User: My target is a copper(I)-binding protein from Cocleimonas: MNKNTRMIDAIKRLFWLFVFVSCTVNVMADNSSTISTQQLRVILPPPVATSAAAYGVIENTGNVQDTLINISSDAGMIMLHKSEIIDGMAKMNHVEDYVFEPGAQLILKPMSYHLMFMNINHDVIKQDGEVLVTLEFEKAGKLKINVPVSAE

My starting binder is a nanobody: QVQLVESGGGSVQPGESLRLSCQASGRTFSIDMYAWYRQAPGKQRELVARIGKRGRTSYGDSAWGRFTISRDNTRNTVYLQMTSLNVEDTAVYYCNGMDFGGSEFFGYSQYWGRGTQVTVSS

In silico complex, binder last:
């Protein structure tokens, strides 16, 4: 074997070890691993607004069904809502409990499911601010998430 | 377009119970959530309890374990059963109704009753 072949084999062994270590790290989940969130953000409301919305994705990444049963925040009263068009009119409805089957995603977006803040605190919901949101699940318990404010 | 009228307030001694009622009238079908709030002298108005269309309840920290919110849809009435009252429960209690609709910035309406006084003193 020449020097180049031995060096290539050593690099392949180091790459294989790095890949194996990366895979084992990715398998290690924390105590909140059954529920994950992606791209959560509070949309900066107009200065005179009394409500605001948050969008993003909430996912059950676990193998056990769970239910979102309560939401709270330091920025105002917060609830899960669903917007619908009924007879040409927009109507928002409060969703009391939301069941997450294993692997299910709840996509929060305009004119659909969203987190609605009411009686908002504009000292918290401000440009470049963060909002503390607590999601309470029957099984996963309380998850505290710092949610950035976005102009979007 | 929705009116809320509270009743059942009054003066009681510490440890006693009191039941508040809130009669709703008008377009009550549009109300998605009812709540009780209270405001003690010199304090901010705070949530006591709320109840949704499907009967899901939640409670503020001060009410936990002592108060029960309920509703009677046939009478359009919302109740707050208060037990183990103490002097810190002295406040004006307000009935609130919420109607969700419209945009994410202006998509709700609130309706308030005039309030009913609860006084707890020895």
């Amino acid at each position: 074997m020449n020097k180049n072949t031995r060096m290539i084999d050593a690099i392949k062994r180091l790459f294989w070890l790095f890949v194996f270590v990366s895979c084992t790290v990715n398998v290690m989940a924390d105590n909140s691993s059954t529920i994950s969130t992606q791209q959560l953000r509070v949309i900066l409301p107009p200065p005179v607004a009394t409500s605001a919305a948050a969008y993003g994705v909430i996912e059950n990444t676990g193998n056990v069904q769970d239910t979102l049963i309560n939401i709270s925040s330091d920025a105002g009263m917060i609830m899960l809502h669903k917007s619908e068009i009924i007879d040409g009119m927009a109507k928002m409805n409060h969703v009391e409990d939301y069941v997450f089957e294993p692997g299910a995603q709840l996509i929060l977006k305009p004119m659909s499911y969203h987190l609605m803040f009411m009686n908002i605190n504009h000292d918290v919901i401000k440009q470049d601010g963060e909002v503390l949101v607590t999601l309470e699940f029957e099984k996963a318990g309380k998850l505290k998430i710092n949610v950035p404010v976005s102009a979007e | 377009q929705v009116q809320l009228v509270e009743s059942g307030g009054g003066s009681v001694q510490p440890g006693e119970s009191l039941r508040l009622s809130c009669q709703a009238s008008g377009r009550t079908f549009s109300i998605d959530m009812y709540a009780w709030y209270r405001q003690a002298p010199g304090k901010q108005r705070e949530l006591v309890a709320r109840i949704g269309k499907r009967g899901r309840t939640s409670y503020g920290d001060s009410a936990w374990g002592r108060f029960t919110i309920s509703r009677d849809n046939t009478r359009n009435t919302v109740y707050l059963q208060m037990t183990s009252l103490n002097v810190e429960d002295t406040a004006v209690y307000y009935c609130n109704g919420m109607d969700f609709g419209g945009s994410e910035f202006f998509g709700y309406s609130q309706y308030w009753g005039r309030g009913t006084q609860v006084t707890v003193s020895s």

How does it sit on the target?

Advisor: It has no reliably predicted placement. All structures and binding outcomes here are computed, with no experiments behind them. Numbering runs sequentially along each chain, without an antibody scheme. Each mutant is built on and compared with the reference, the best design so far.

User: How does the binder swap Q110N alter the interaction?

Advisor: Q110, in CDR3, has no dependable contacts to begin with. The predicted interaction is enhanced, and this mutant becomes the reference. N110 hydrogen-bonds to target N119, so the shorter side chain may put its amide at a more suitable distance.

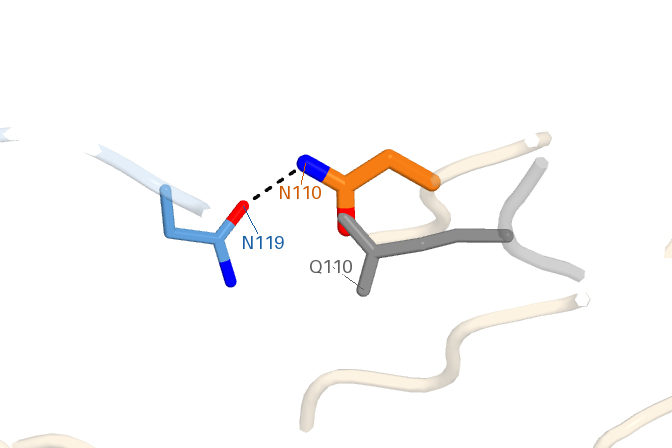
Q110N beside target N119, with the old side chain gray, the new one orange and target residues blue. Throughout, dashed lines are the polar contacts of just the one model drawn; some don't hold up in repeat predictions, and the text doesn't count them.

User: Give me a call on F105G: keep, cut, or indifferent?

Advisor: F105, in CDR3, has no consistent target partner. Indifferent; predicted binding is flat, and the reference stands. Glycine finds no partner either, while binder E104 loses a hydrogen bond to the target M111 backbone and contact with target H114. Those interactions seem dispensable here.

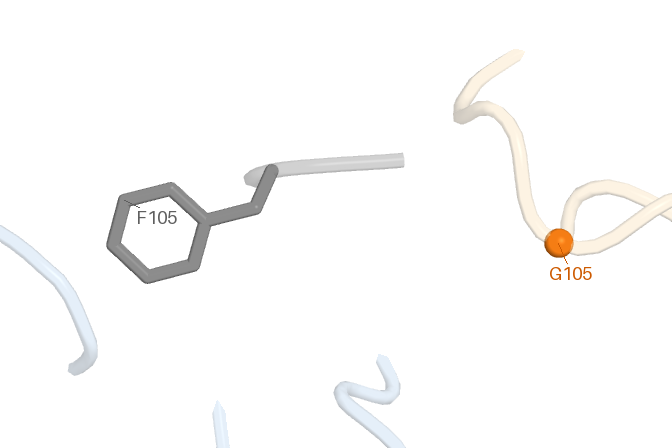
F105G, with the old binder overlaid on the new pose and no target residue close enough to draw.

User: Is T28V beneficial, detrimental, or neutral?

Advisor: T28, in CDR1, makes no lasting contact with the target. The prediction is neutral, so T28 stays. Valine is equally uninvolved, which probably explains why trading a hydroxyl for a methyl matters little.

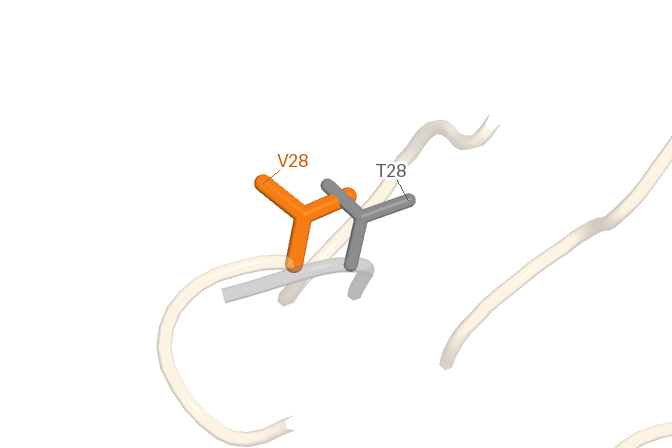
T28V, with no target residue near enough to show.

User: Is the R56S mutant a weaker or stronger partner?

Advisor: R56, in CDR2, hydrogen-bonds to the target I69 backbone, rests against target E96 and forms a salt bridge with target D97. Weaker, the prediction suggests, so R56 stays. The mutant cannot be placed with confidence, plausibly because serine lacks the reach and charge for this acidic patch.

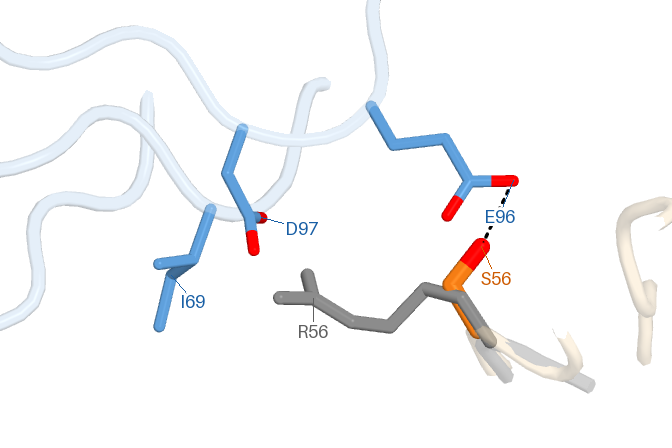
R56S with target I69, E96 and D97.

User: Would ordering M98P give me a better binder?

Advisor: M98, in CDR3, lies against target M77 and M118. Yes, a far better binder is predicted, and it becomes the reference. Proline keeps the M77 contact, and binder R54 gains a backbone hydrogen bond and packing with target E96, plus a salt bridge to target D97. Binder Y37, R50 and R56 lose contacts with target M77, I78 and E96, respectively. Proline's constrained backbone may favor a seating that suits R54.

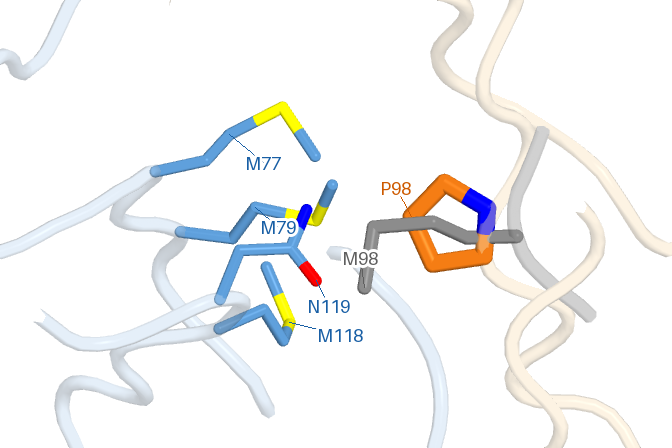
M98P with target M77, M79, M118 and N119.

User: Does N96R give better affinity than the reference has?

Advisor: Binder N96, at the base of CDR3, hydrogen-bonds to target N119. No, predicted affinity is far poorer, and the swap is dropped. No reliable placement emerges; arginine may be too large for a site that suits a small amide.

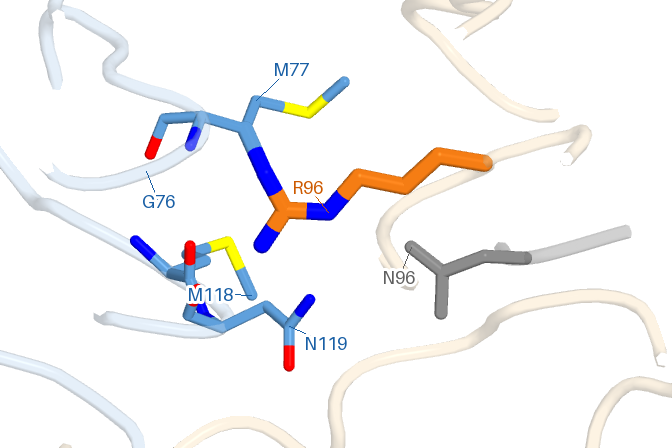
N96R with target G76, M77, M118 and N119.

User: How does N96L alter the interaction?

Advisor: This replaces the same hydrogen-bonding partner of target N119. The modelled interaction is greatly diminished, so N96 stays. Leucine only grazes target M77 and N119. CDR2 gains hydrogen bonds, but binder Y37, Q44 and R54 lose interactions with target N119, D123 and D97, respectively. Both swaps here point to a need for a compact polar side chain.

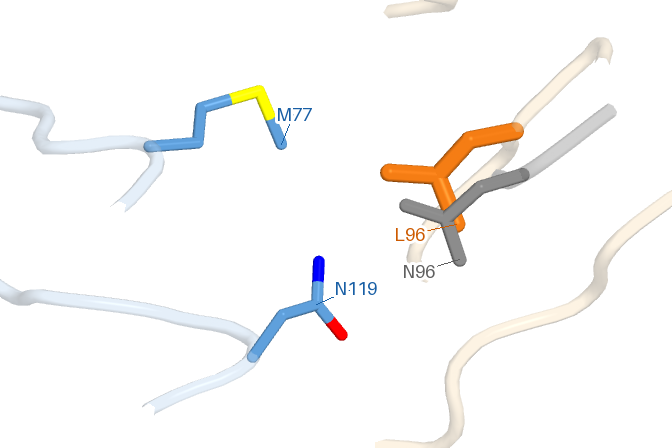
N96L with target M77 and N119.

User: Keep, cut, or indifferent on N110E?

Advisor: Binder N110 also hydrogen-bonds to target N119. Cut; predicted binding worsens sharply, and the pose becomes uncertain. Glutamate is as long as the original glutamine and adds a charge, either of which may be unwelcome.

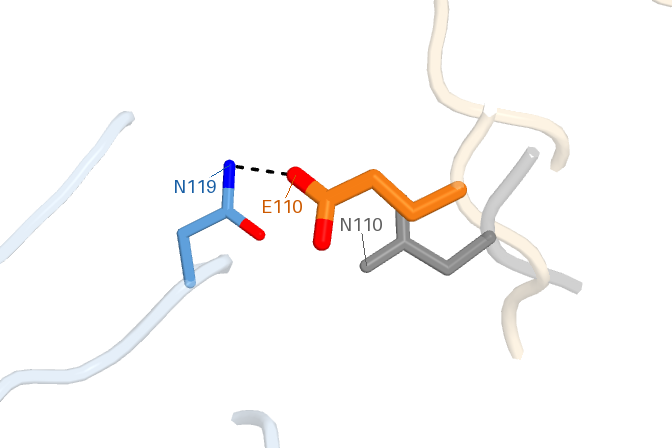
N110E with target N119.

User: Choose a label for T57G with Y108R: beneficial, detrimental, or neutral.

Advisor: The backbone of T57, in CDR2, hydrogen-bonds to target N70. Y108, in CDR3, leans on target S51 and M118 and hydrogen-bonds to the target N119 backbone. Detrimental, by prediction, so neither is kept. Both new residues lack regular partners. Binder R50 gains a bond to the target I78 backbone, while binder Q44 and F105 let go of target D123 and M111. Lost aromatic packing could be responsible, but so could glycine's flexibility.

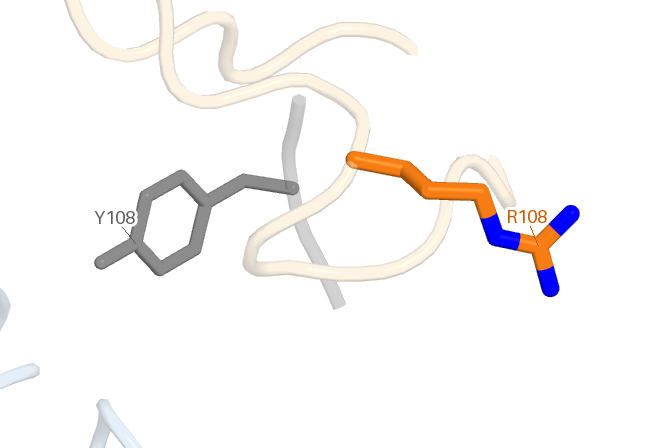
Y108R, with the old binder overlaid on the new pose and no target residue within drawing range.

User: Is R50G with G55D a weaker or stronger partner?

Advisor: Both sit in CDR2. R50 hydrogen-bonds to target N70 and the I71 backbone and presses on target M77; G55 just brushes target E96. Weaker, it appears from the prediction, and the reference holds. Neither replacement engages the target. Binder R54 loses target E96, binder F105 trades target M111 for M89, and binder A35 settles against target M77. Removing arginine's bonds and placing an acid near E96 could each contribute.

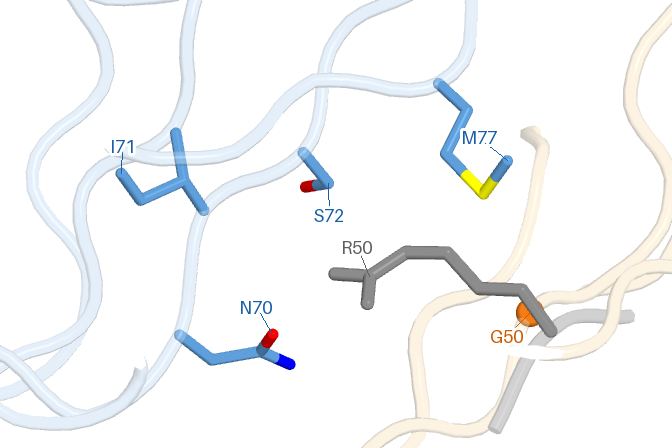
R50G with target N70, I71, S72 and M77.

User: Would ordering R56Q get me a better binder?

Advisor: Binder R56 now nestles against target I69, bonds to its backbone and pairs with target D97. No, a worse binder is expected, so arginine stays. Glutamine rests on target N70. Despite new CDR3 packing, binder R54 loses its backbone bond to target E96, and binder D32 comes near that like charge. As with serine, losing the positive charge is a likely cost.

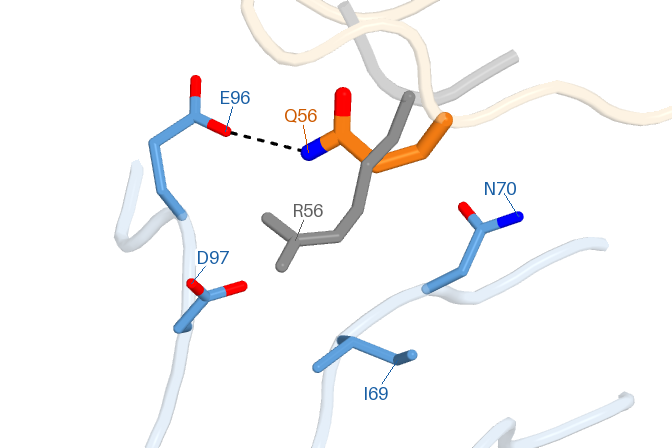
R56Q with target I69, N70, E96 and D97.

User: Does N110V improve on the reference's affinity?

Advisor: The swap removes binder N110's amide, a partner of target N119. No, computed affinity is much poorer, and N110 remains. The binder has no trustworthy placement, perhaps because valine's side chain cannot hydrogen-bond. Length and polarity both seem to matter here.

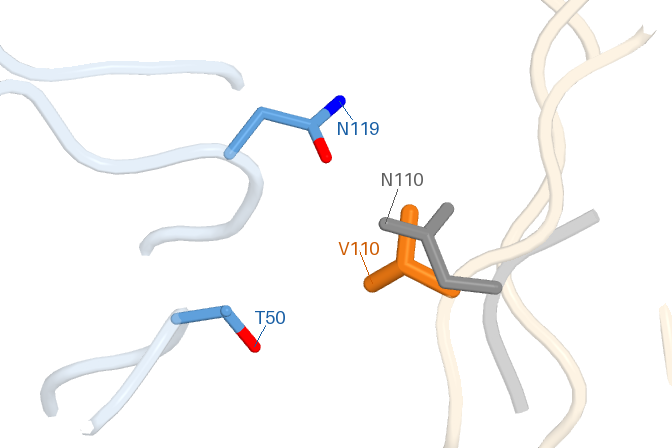
N110V with target T50 and N119.

User: What does A35S do to the interaction?

Advisor: A35, in CDR1, only skims target M77. The predicted interaction is greatly diminished, so alanine stays. No convincing pose remains. A hydroxyl may fit poorly beside methionine, but so light a contact hardly explains the size of the drop.

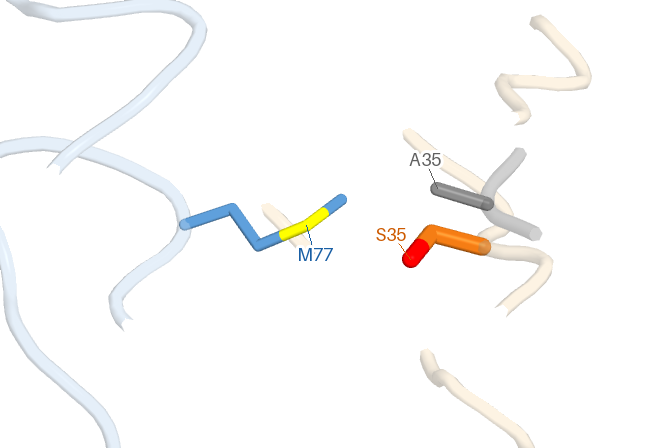
A35S with target M77.

User: What is your call on R50G with G55T: keep, cut, or indifferent?

Advisor: Again, binder R50 engages target N70, I71 and M77, while G55 grazes target E96. Cut; modelled binding worsens greatly. Neither new residue holds a contact. Both mutants lacking R50 decline, which suggests it matters, though neither isolates it. The contacts do not explain why this pair fares worse.

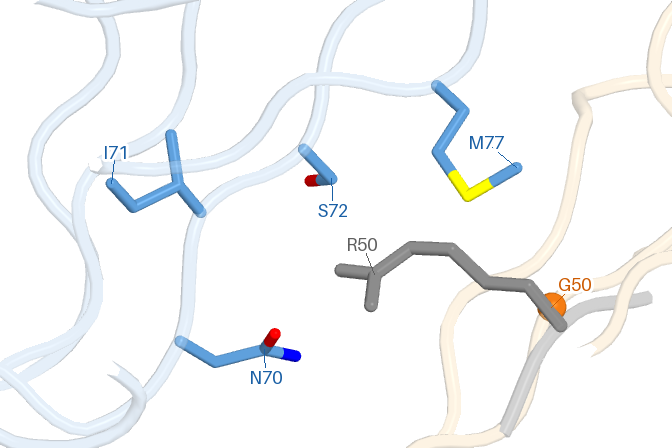
R50G, from the mutant also carrying G55T, with target N70, I71, S72 and M77.

User: Which label fits P98I: beneficial, detrimental, or neutral?

Advisor: Binder P98 sits against target M77. Detrimental in the prediction, so proline stays. Isoleucine reaches both target M77 and M118, as methionine does, and some contacts form elsewhere. However, binder Y37 loses its packing with target N119, and binder R54 its backbone bond to target E96. Backbone shape seems to outweigh extra hydrophobic contact here.

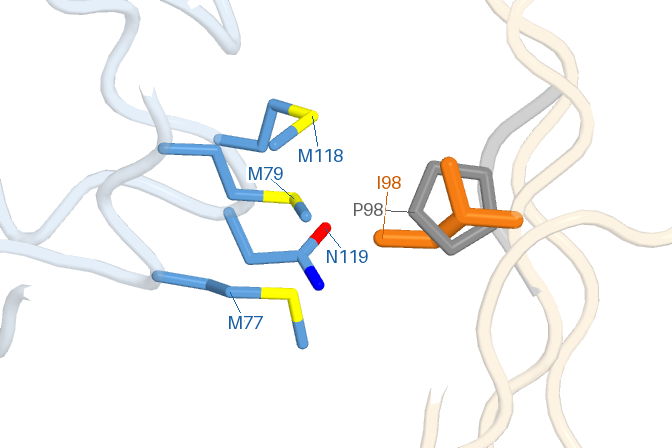
P98I with target M77, M79, M118 and N119.

User: Does G52T with F106D make a weaker or stronger partner?

Advisor: G52, in CDR2, scarcely reaches target E96, and F106, in CDR3, has no regular partner. Much stronger, according to the prediction, and this becomes the reference. T52 lies against target E96 and hydrogen-bonds to it, while D106 only brushes target M92. Binder A35 and R54 gain packing with target M77 and D97, respectively. Threonine's new bond is a plausible reason, but neither swap is tested alone.

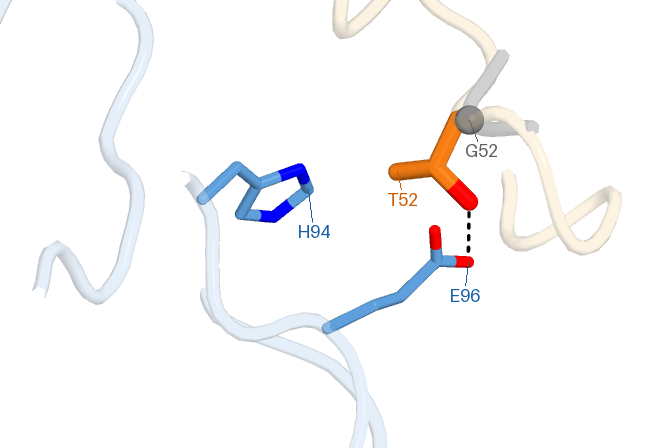
G52T with target H94 and E96.

User: Does T28I with G102A give better affinity than the reference?

Advisor: Binder T28 still has no stable contact, and G102, in CDR3, lightly touches target K91. No, predicted affinity is about equal, so neither is carried forward. I28 stays unengaged and A102 merely skims target A90 and K91, probably too lightly to matter.

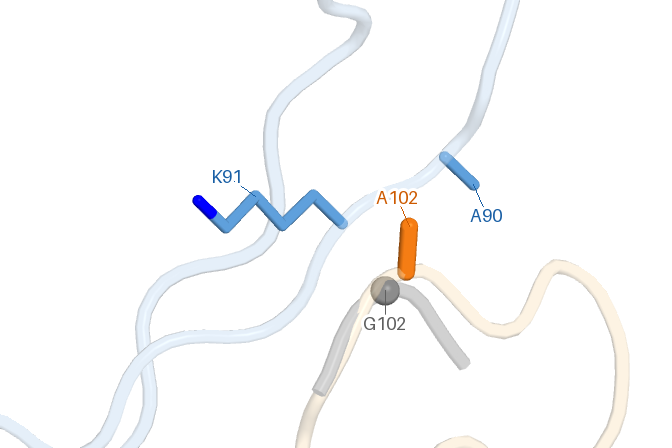
G102A with target A90 and K91.

User: Which design is best overall?

Advisor: The one carrying G52T, M98P, F106D and Q110N, with a confident modelled interface and far better predicted binding than the start: QVQLVESGGGSVQPGESLRLSCQASGRTFSIDMYAWYRQAPGKQRELVARITKRGRTSYGDSAWGRFTISRDNTRNTVYLQMTSLNVEDTAVYYCNGPDFGGSEFDGYSNYWGRGTQVTVSS

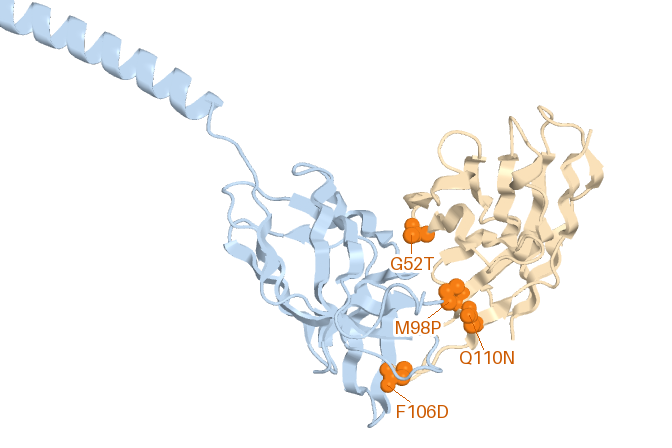
The final complex, with the target pale blue, the binder pale orange and side chains that differ from the start as orange spheres.

User: What does this target want from a binder?

Advisor: The predictions favor short amides at binder positions 96 and 110, which join framework Y37 in hydrogen-bonding to target N119.

At the target's acidic E96 and D97, they favor a basic, hydrogen-bonding CDR2. Binder R54 and R56 supply salt bridges to D97, while binder T52 and the K53 backbone bond to E96. Nearby, binder R50 and the T57 backbone hold target N70.

The target's methionine-rich strands take mostly nonpolar partners. Binder M33, A35 and P98 cover target M77, with rigid proline preferred at 98. Binder F100 spans target M79, H81, M92, M116 and M118, though no swap tests it, and binder Y108 adds a ring against target S51 and M118.

Binder position 28 appears tolerant. The predictions argue against charged or hydrophobic replacements at 96 and 110, a neutral residue at 56 and serine at 35. On the less direct evidence of paired swaps, they also discourage removing binder R50 or Y108.